# Recognition of an ArsR-type domain by a minibinder

A surface rich in lysine, arginine and small polar residues poses a chemical problem. Water already solvates these groups well, so a binder must make up for the water it displaces while finding enough nonpolar surface to pack against. The site considered here, on an HTH arsR-type domain-containing protein, is such a surface.

The target sequence is: MRAIKHPDTSEFILERMLYALSDPVRLEIVRHLAAVPTASCGELDGGRPKSSVSHHFRVLRESGLVLTEYVGTTHMNRLRQADLESRFPGLIGAILGQRQRP

The starting minibinder, 88 residues long, is: GVLDFDFPLPGGYRLIMRIEIYGDDFEYYFKLVEEEMKKIAEELIKKGVDEKEVKKTINDITQIIMDDLDEELQERKEAKAKKKKKHQ

The binder meets the target mainly through its second helix, with further contacts from its first strand and first helix. All structures and outcomes here are computed, and none is confirmed by experiment. Each round introduces mutations into the best binder so far, called the template.

## Round 1: Y22E

The binder is changed by Y22E, with no net effect on predicted binding. Neither tyrosine nor glutamate at this loop position keeps contact with the target, which probably explains the tolerance. The starting design remains the template.

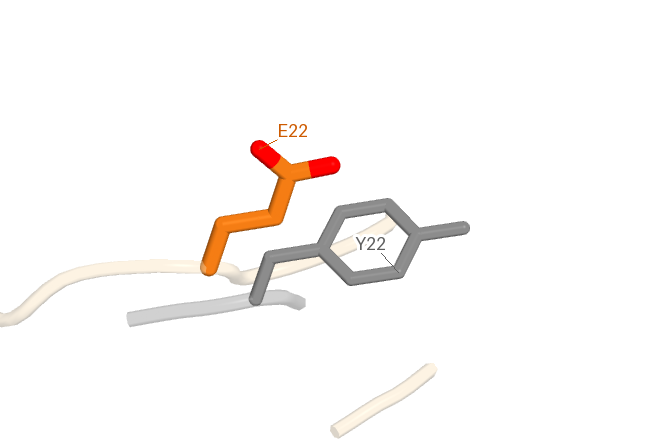
Y22E is shown with the old side chain gray and the new one orange; target residues, blue in close-ups, are too distant to be drawn. The close-ups each come from a single predicted structure, whose polar contacts are dashed; the text counts only contacts that most of the models share.

## Round 2: I64H+D68E

With I64H+D68E, modelled binding appears diminished. In the second helix, I64 lies against target M1, Y70, T73, T74 and H75, whereas histidine keeps only Y70 and H75. E68 loses the aspartate's hydrogen bond to the backbone of target R2, and the binder's first strand loses contacts with M1 and R2. Either mutation could be responsible.

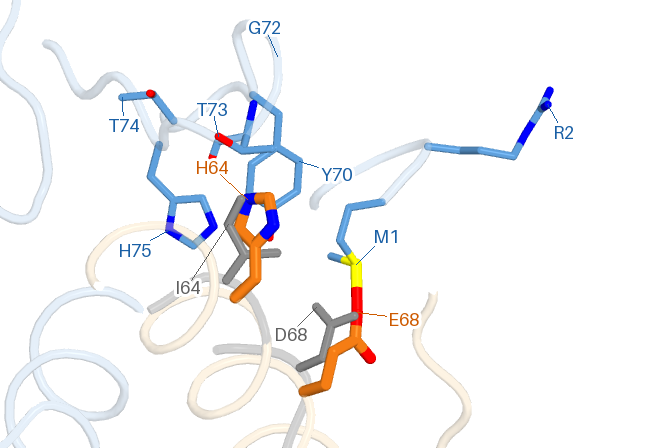
I64H+D68E is shown with target M1, R2, Y70 and G72 through H75.

## Round 3: I64P+Q74E

The I64P+Q74E variant is predicted to bind more weakly than the template. E74 replaces a hydrogen bond to target R58 with a salt bridge, but P64 reaches only target Y70 and H75. Reduced packing and proline's tendency to disturb helices may outweigh the new ion pair.

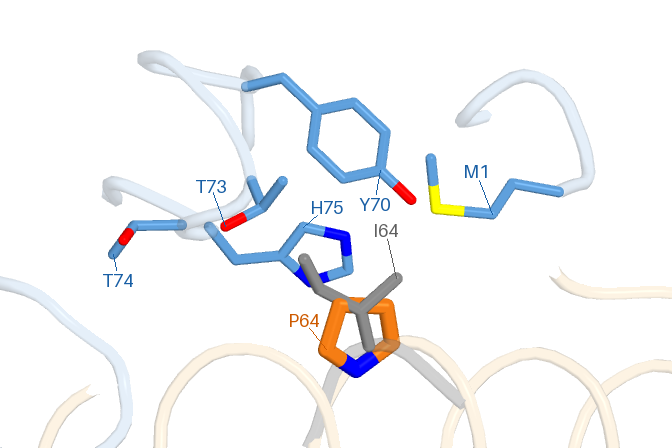
I64P is shown with target M1, Y70, T73, T74 and H75.

## Round 4: L3Y

L3Y likely disfavors complex formation. Leucine in the first strand rests against target R2, which tyrosine only grazes. Binder D4 also loses its backbone hydrogen bond to target M1, and binder F5 its packing there, suggesting that the larger ring unsettles the strand.

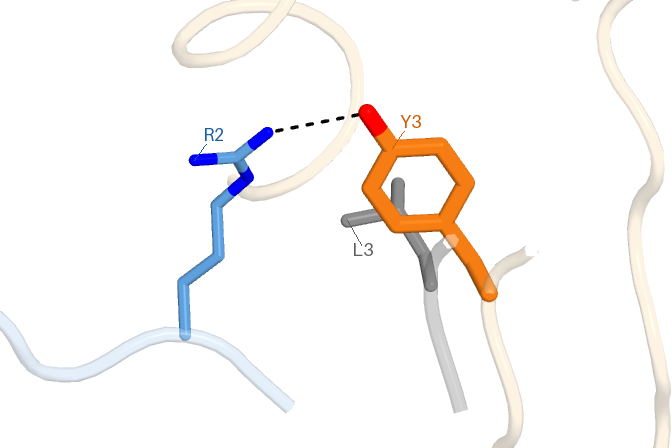
L3Y is shown beside target R2.

## Round 5: D67S

The binder is changed by D67S, and predicted binding is enhanced. Serine keeps the backbone hydrogen bond to target S54 but gives up the aspartate's other contacts with S54 and H75, while binder F7 gains packing against target T73. The carboxylate may have cost more to desolvate than its hydrogen bonds repaid. D67S enters the template.

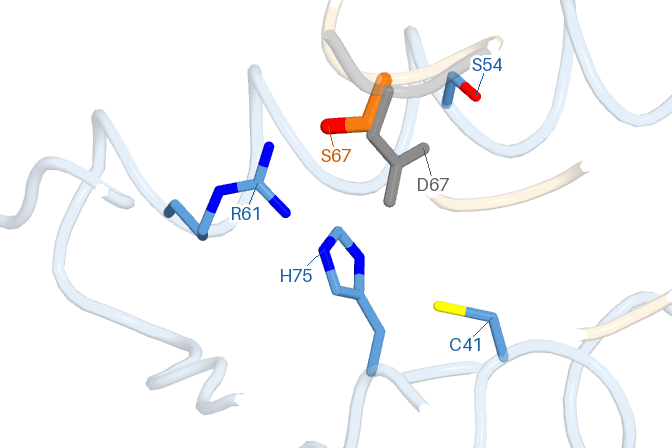
D67S is shown with target C41, S54, R61 and H75.

## Round 6: F30N

In the presence of F30N, computed binding appears diminished. Both side chains reach from the first helix to target S51, so the contacts do not explain the loss. The ring may offer broader nonpolar cover or support the binder's fold.

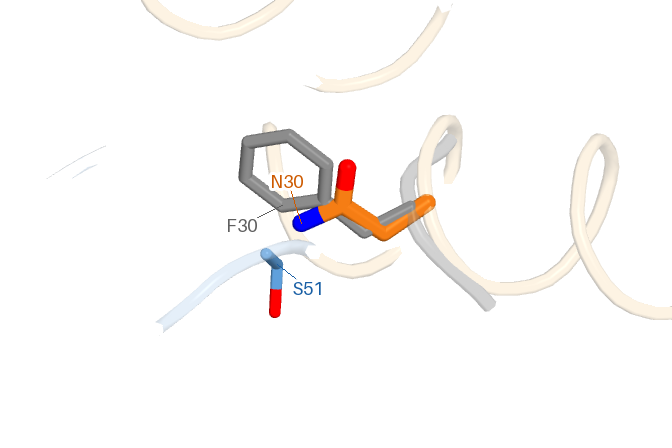
F30N is shown beside target S51.

## Round 7: Q74I

The Q74I variant is predicted to bind about as well as the template and is not retained. Isoleucine still lies against target R58 but cannot form the glutamine's hydrogen bond, which therefore seems dispensable.

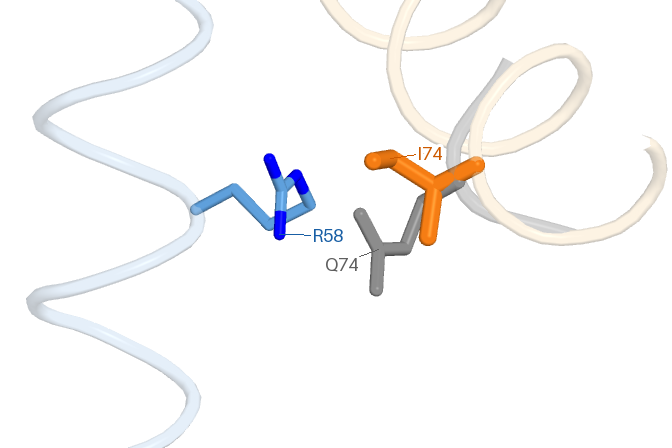
Q74I is shown beside target R58.

## Round 8: I64K

I64K likely disfavors complex formation severely. Isoleucine nestles among target M1, Y70, T73 and H75, whereas the lysine variant has no reliable bound arrangement. A plausible cause is the cost of burying a charge against these rings and nonpolar groups.

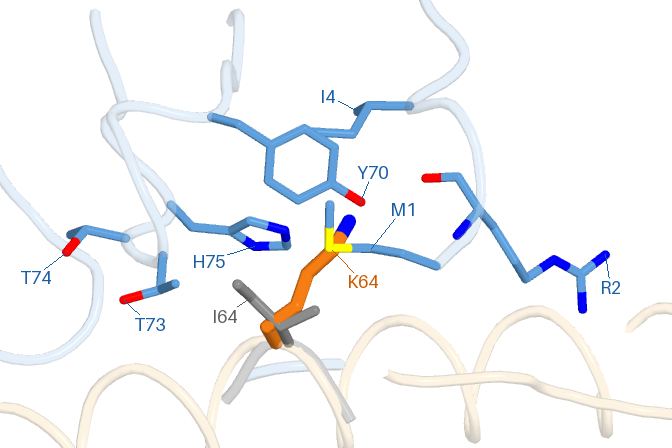
I64K, laid onto the template's pose, is shown with target M1, R2, I4, Y70 and T73 through H75.

## Round 9: I64Q+D68A

The binder is changed by I64Q+D68A, and a large impairment of binding is predicted. The complex cannot be modelled with confidence. The pair makes a packing residue polar and removes the carboxylate that bonds to the backbone of target R2, and both changes may contribute.

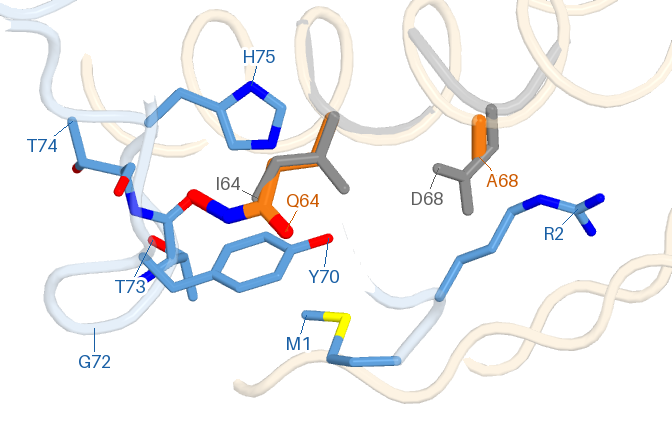
I64Q+D68A is shown with target M1, R2, Y70 and G72 through H75.

## Round 10: T62Y+Q63E

With T62Y+Q63E, modelled binding appears greatly diminished. In the template, T62 touches target K50, while Q63 lies against target C41, K50 and V53 and hydrogen-bonds to S54 and the K50 backbone. The variant's placement is too uncertain to read, so crowding at 62 and a buried charge at 63 remain conjectures.

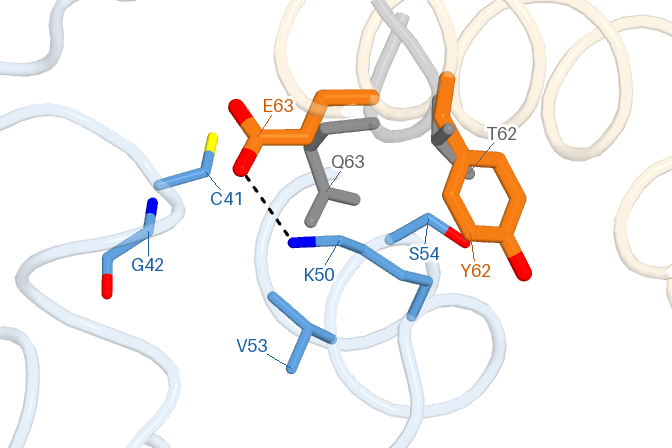
T62Y+Q63E is shown with target C41, G42, K50, V53 and S54.

## Round 11: E20P+Q63F

The E20P+Q63F variant is predicted to be a far stronger binder than the template. F63 gives up the glutamine's hydrogen bonds, keeps target C41, K50 and V53, and extends to G42 and D45. A flat ring plausibly suits the exposed backbone and aliphatic groups of this patch. Binder position 20, in the second strand, has no lasting target contact before or after, although an indirect contribution is possible. Both mutations enter the template.

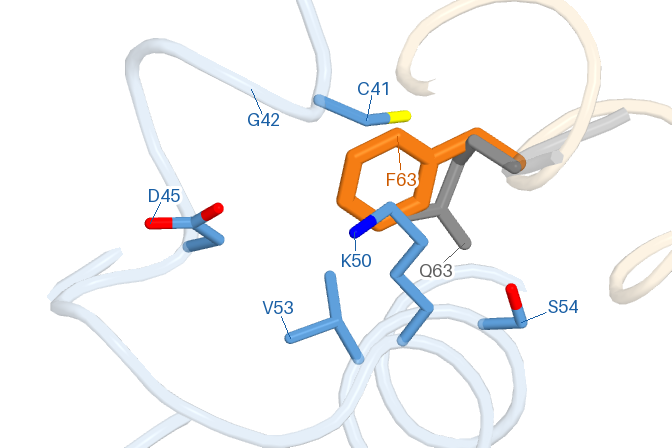
Q63F is shown with target C41, G42, D45, K50, V53 and S54.

## Round 12: E34Y+D60L

E34Y+D60L likely disfavors complex formation strongly, and no dependable docking emerges. Binder E34 makes no persistent target contact, whereas D60 touches and hydrogen-bonds to target T74. Leucine's side chain cannot supply that bond, but neither mutation is tested alone.

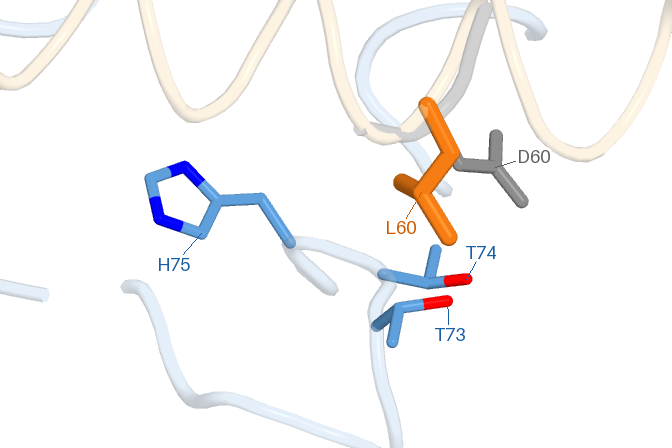
D60L, laid onto the template's pose, is shown with target T73, T74 and H75.

## Round 13: F5Y+K82R

The binder is changed by F5Y+K82R, and enhanced binding is predicted. F5 only brushes target M1, and Y5, K82 and R82 hold no regular target contact. Elsewhere, binder D70 gains a hydrogen bond to target H55, while some contacts with target M1, R2 and R58 disappear. These shifts give no clear explanation. Both mutations are carried forward.

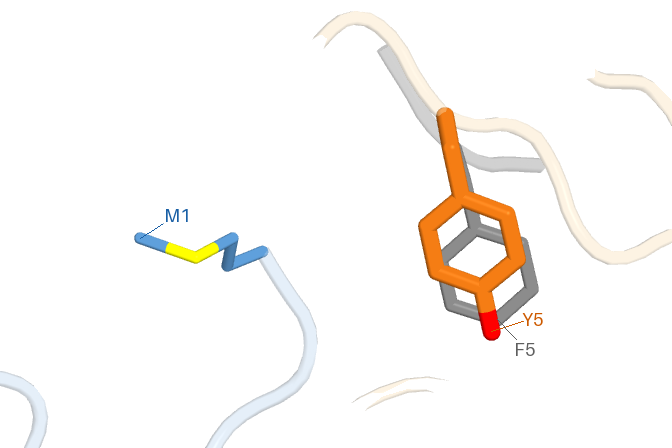
F5Y is shown beside target M1.

## Round 14: D70E+Q74E

In the presence of D70E+Q74E, computed binding appears unaffected. Both glutamates touch target R58, but the former salt bridge and hydrogen bond to it are lost, while E70 keeps the bond to target H55. Added packing against target M1 and T74 may compensate. The template stands.

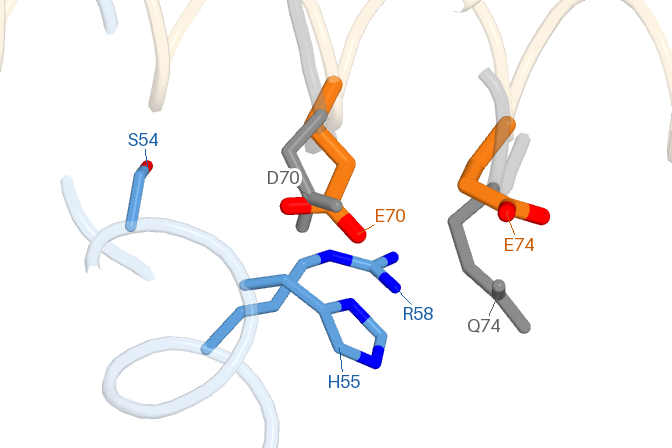
D70E+Q74E is shown with target S54, H55 and R58.

## Round 15: I61L

The I61L variant is predicted to be an equivalent binder and is not retained. Leucine settles against target T73, which isoleucine scarcely reaches, but binder P8 loses its contact there. One contact seems to replace the other.

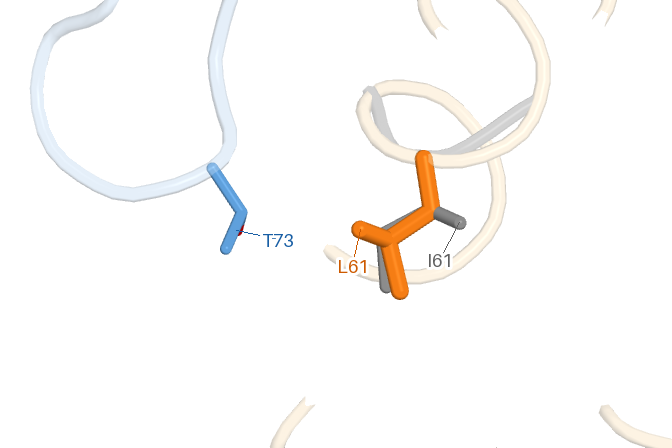
I61L is shown beside target T73.

## Round 16: F63S

F63S likely disfavors complex formation sharply, leaving no trustworthy model of the complex. Serine is presumably too small to cover target C41, G42, D45, K50 and V53. Because binder P20 is still present, this result supports a role for the ring itself.

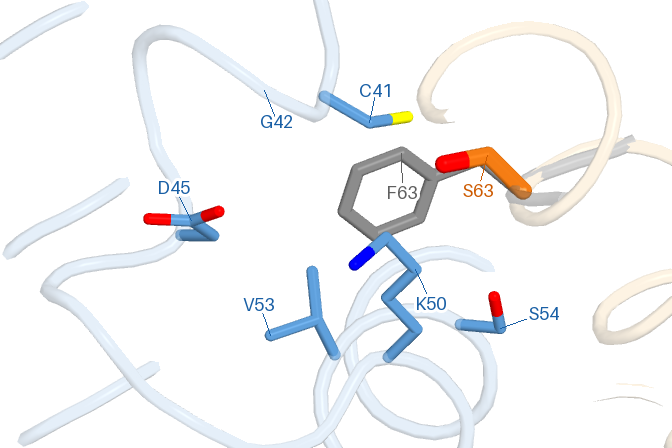
F63S, laid onto the template's pose, is shown with target C41, G42, D45, K50, V53 and S54.

## Round 17: E75G

The binder is changed by E75G, with no net effect on predicted binding. Glycine loses the salt bridges to target R2 and K5, while binder E71 gains packing against target R58. Those ion pairs may be worth little in competition with water. The template keeps E75.

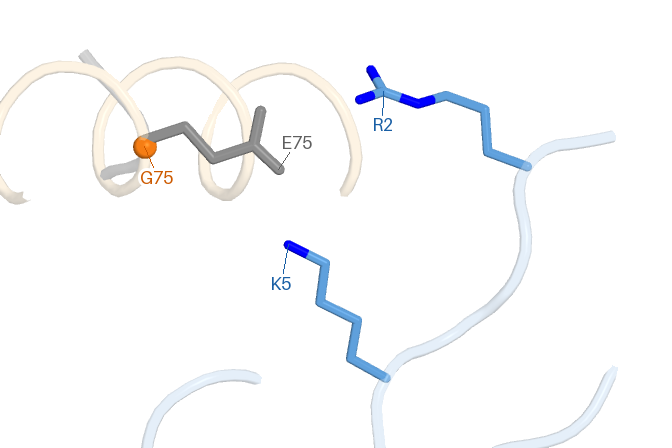
E75G is shown with target R2 and K5.

## Round 18: F63M

With F63M, modelled binding appears diminished. Methionine retains target C41, K50 and V53 and adds S54, but misses G42 and D45. Binder D70 also loses its hydrogen bond to target H55. A flexible nonpolar chain seems to replace the ring only in part.

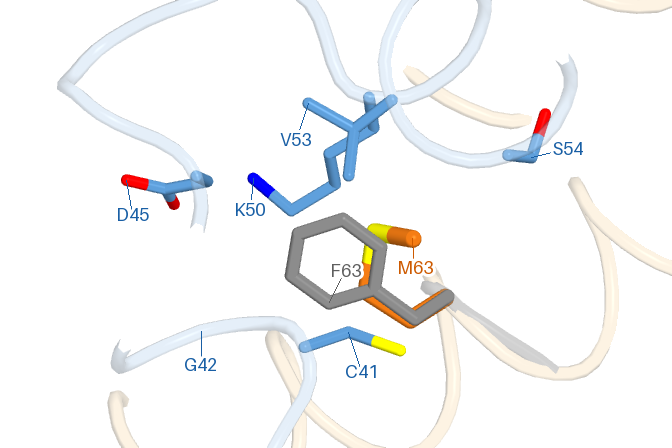
F63M is shown with target C41, G42, D45, K50, V53 and S54.

## The design with F5Y+E20P+Q63F+D67S+K82R

The best design is the template established in round 13, which is predicted to bind far better than the starting design and has a confidently modelled interface.

Its sequence is: GVLDYDFPLPGGYRLIMRIPIYGDDFEYYFKLVEEEMKKIAEELIKKGVDEKEVKKTINDITFIIMSDLDEELQERKEAKARKKKKHQ

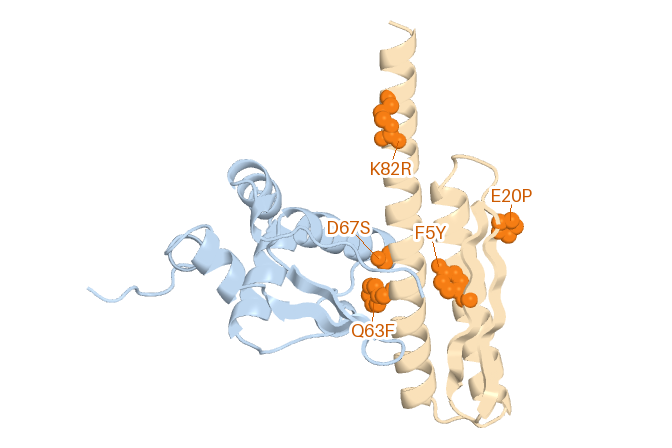
The final complex is shown with the target pale blue, the binder pale orange and the side chains that differ from the start as orange spheres.

## What this target wants from a binder

The predictions favor a helix with adjacent nonpolar anchors. Binder position 63 does best with phenylalanine, spread over target C41, G42, D45, K50 and V53. Position 64 does best with isoleucine, against target Y70, T73 and H75. One helical turn away, small, neutral serine is preferred to aspartate at 67. Outside this helix, leucine is favored over tyrosine at 3, and phenylalanine over asparagine at 30.

Polar contacts surround the anchors. Binder D60, bonded to target T74, and binder D68, beside target R2, seem prudent to keep, although the evidence comes only from paired mutations. Binder positions 70, 74 and 75 face basic target residues and tolerate the substitutions tried, even when a salt bridge is lost.

The predictions argue against shrinking the ring at 63 or placing a charge at 64. Less directly, they also discourage glutamate at 63 and neutral polar residues or proline at 64. On this polar surface, they favor well-fitted nonpolar packing at the center over any single salt bridge tested at the edge.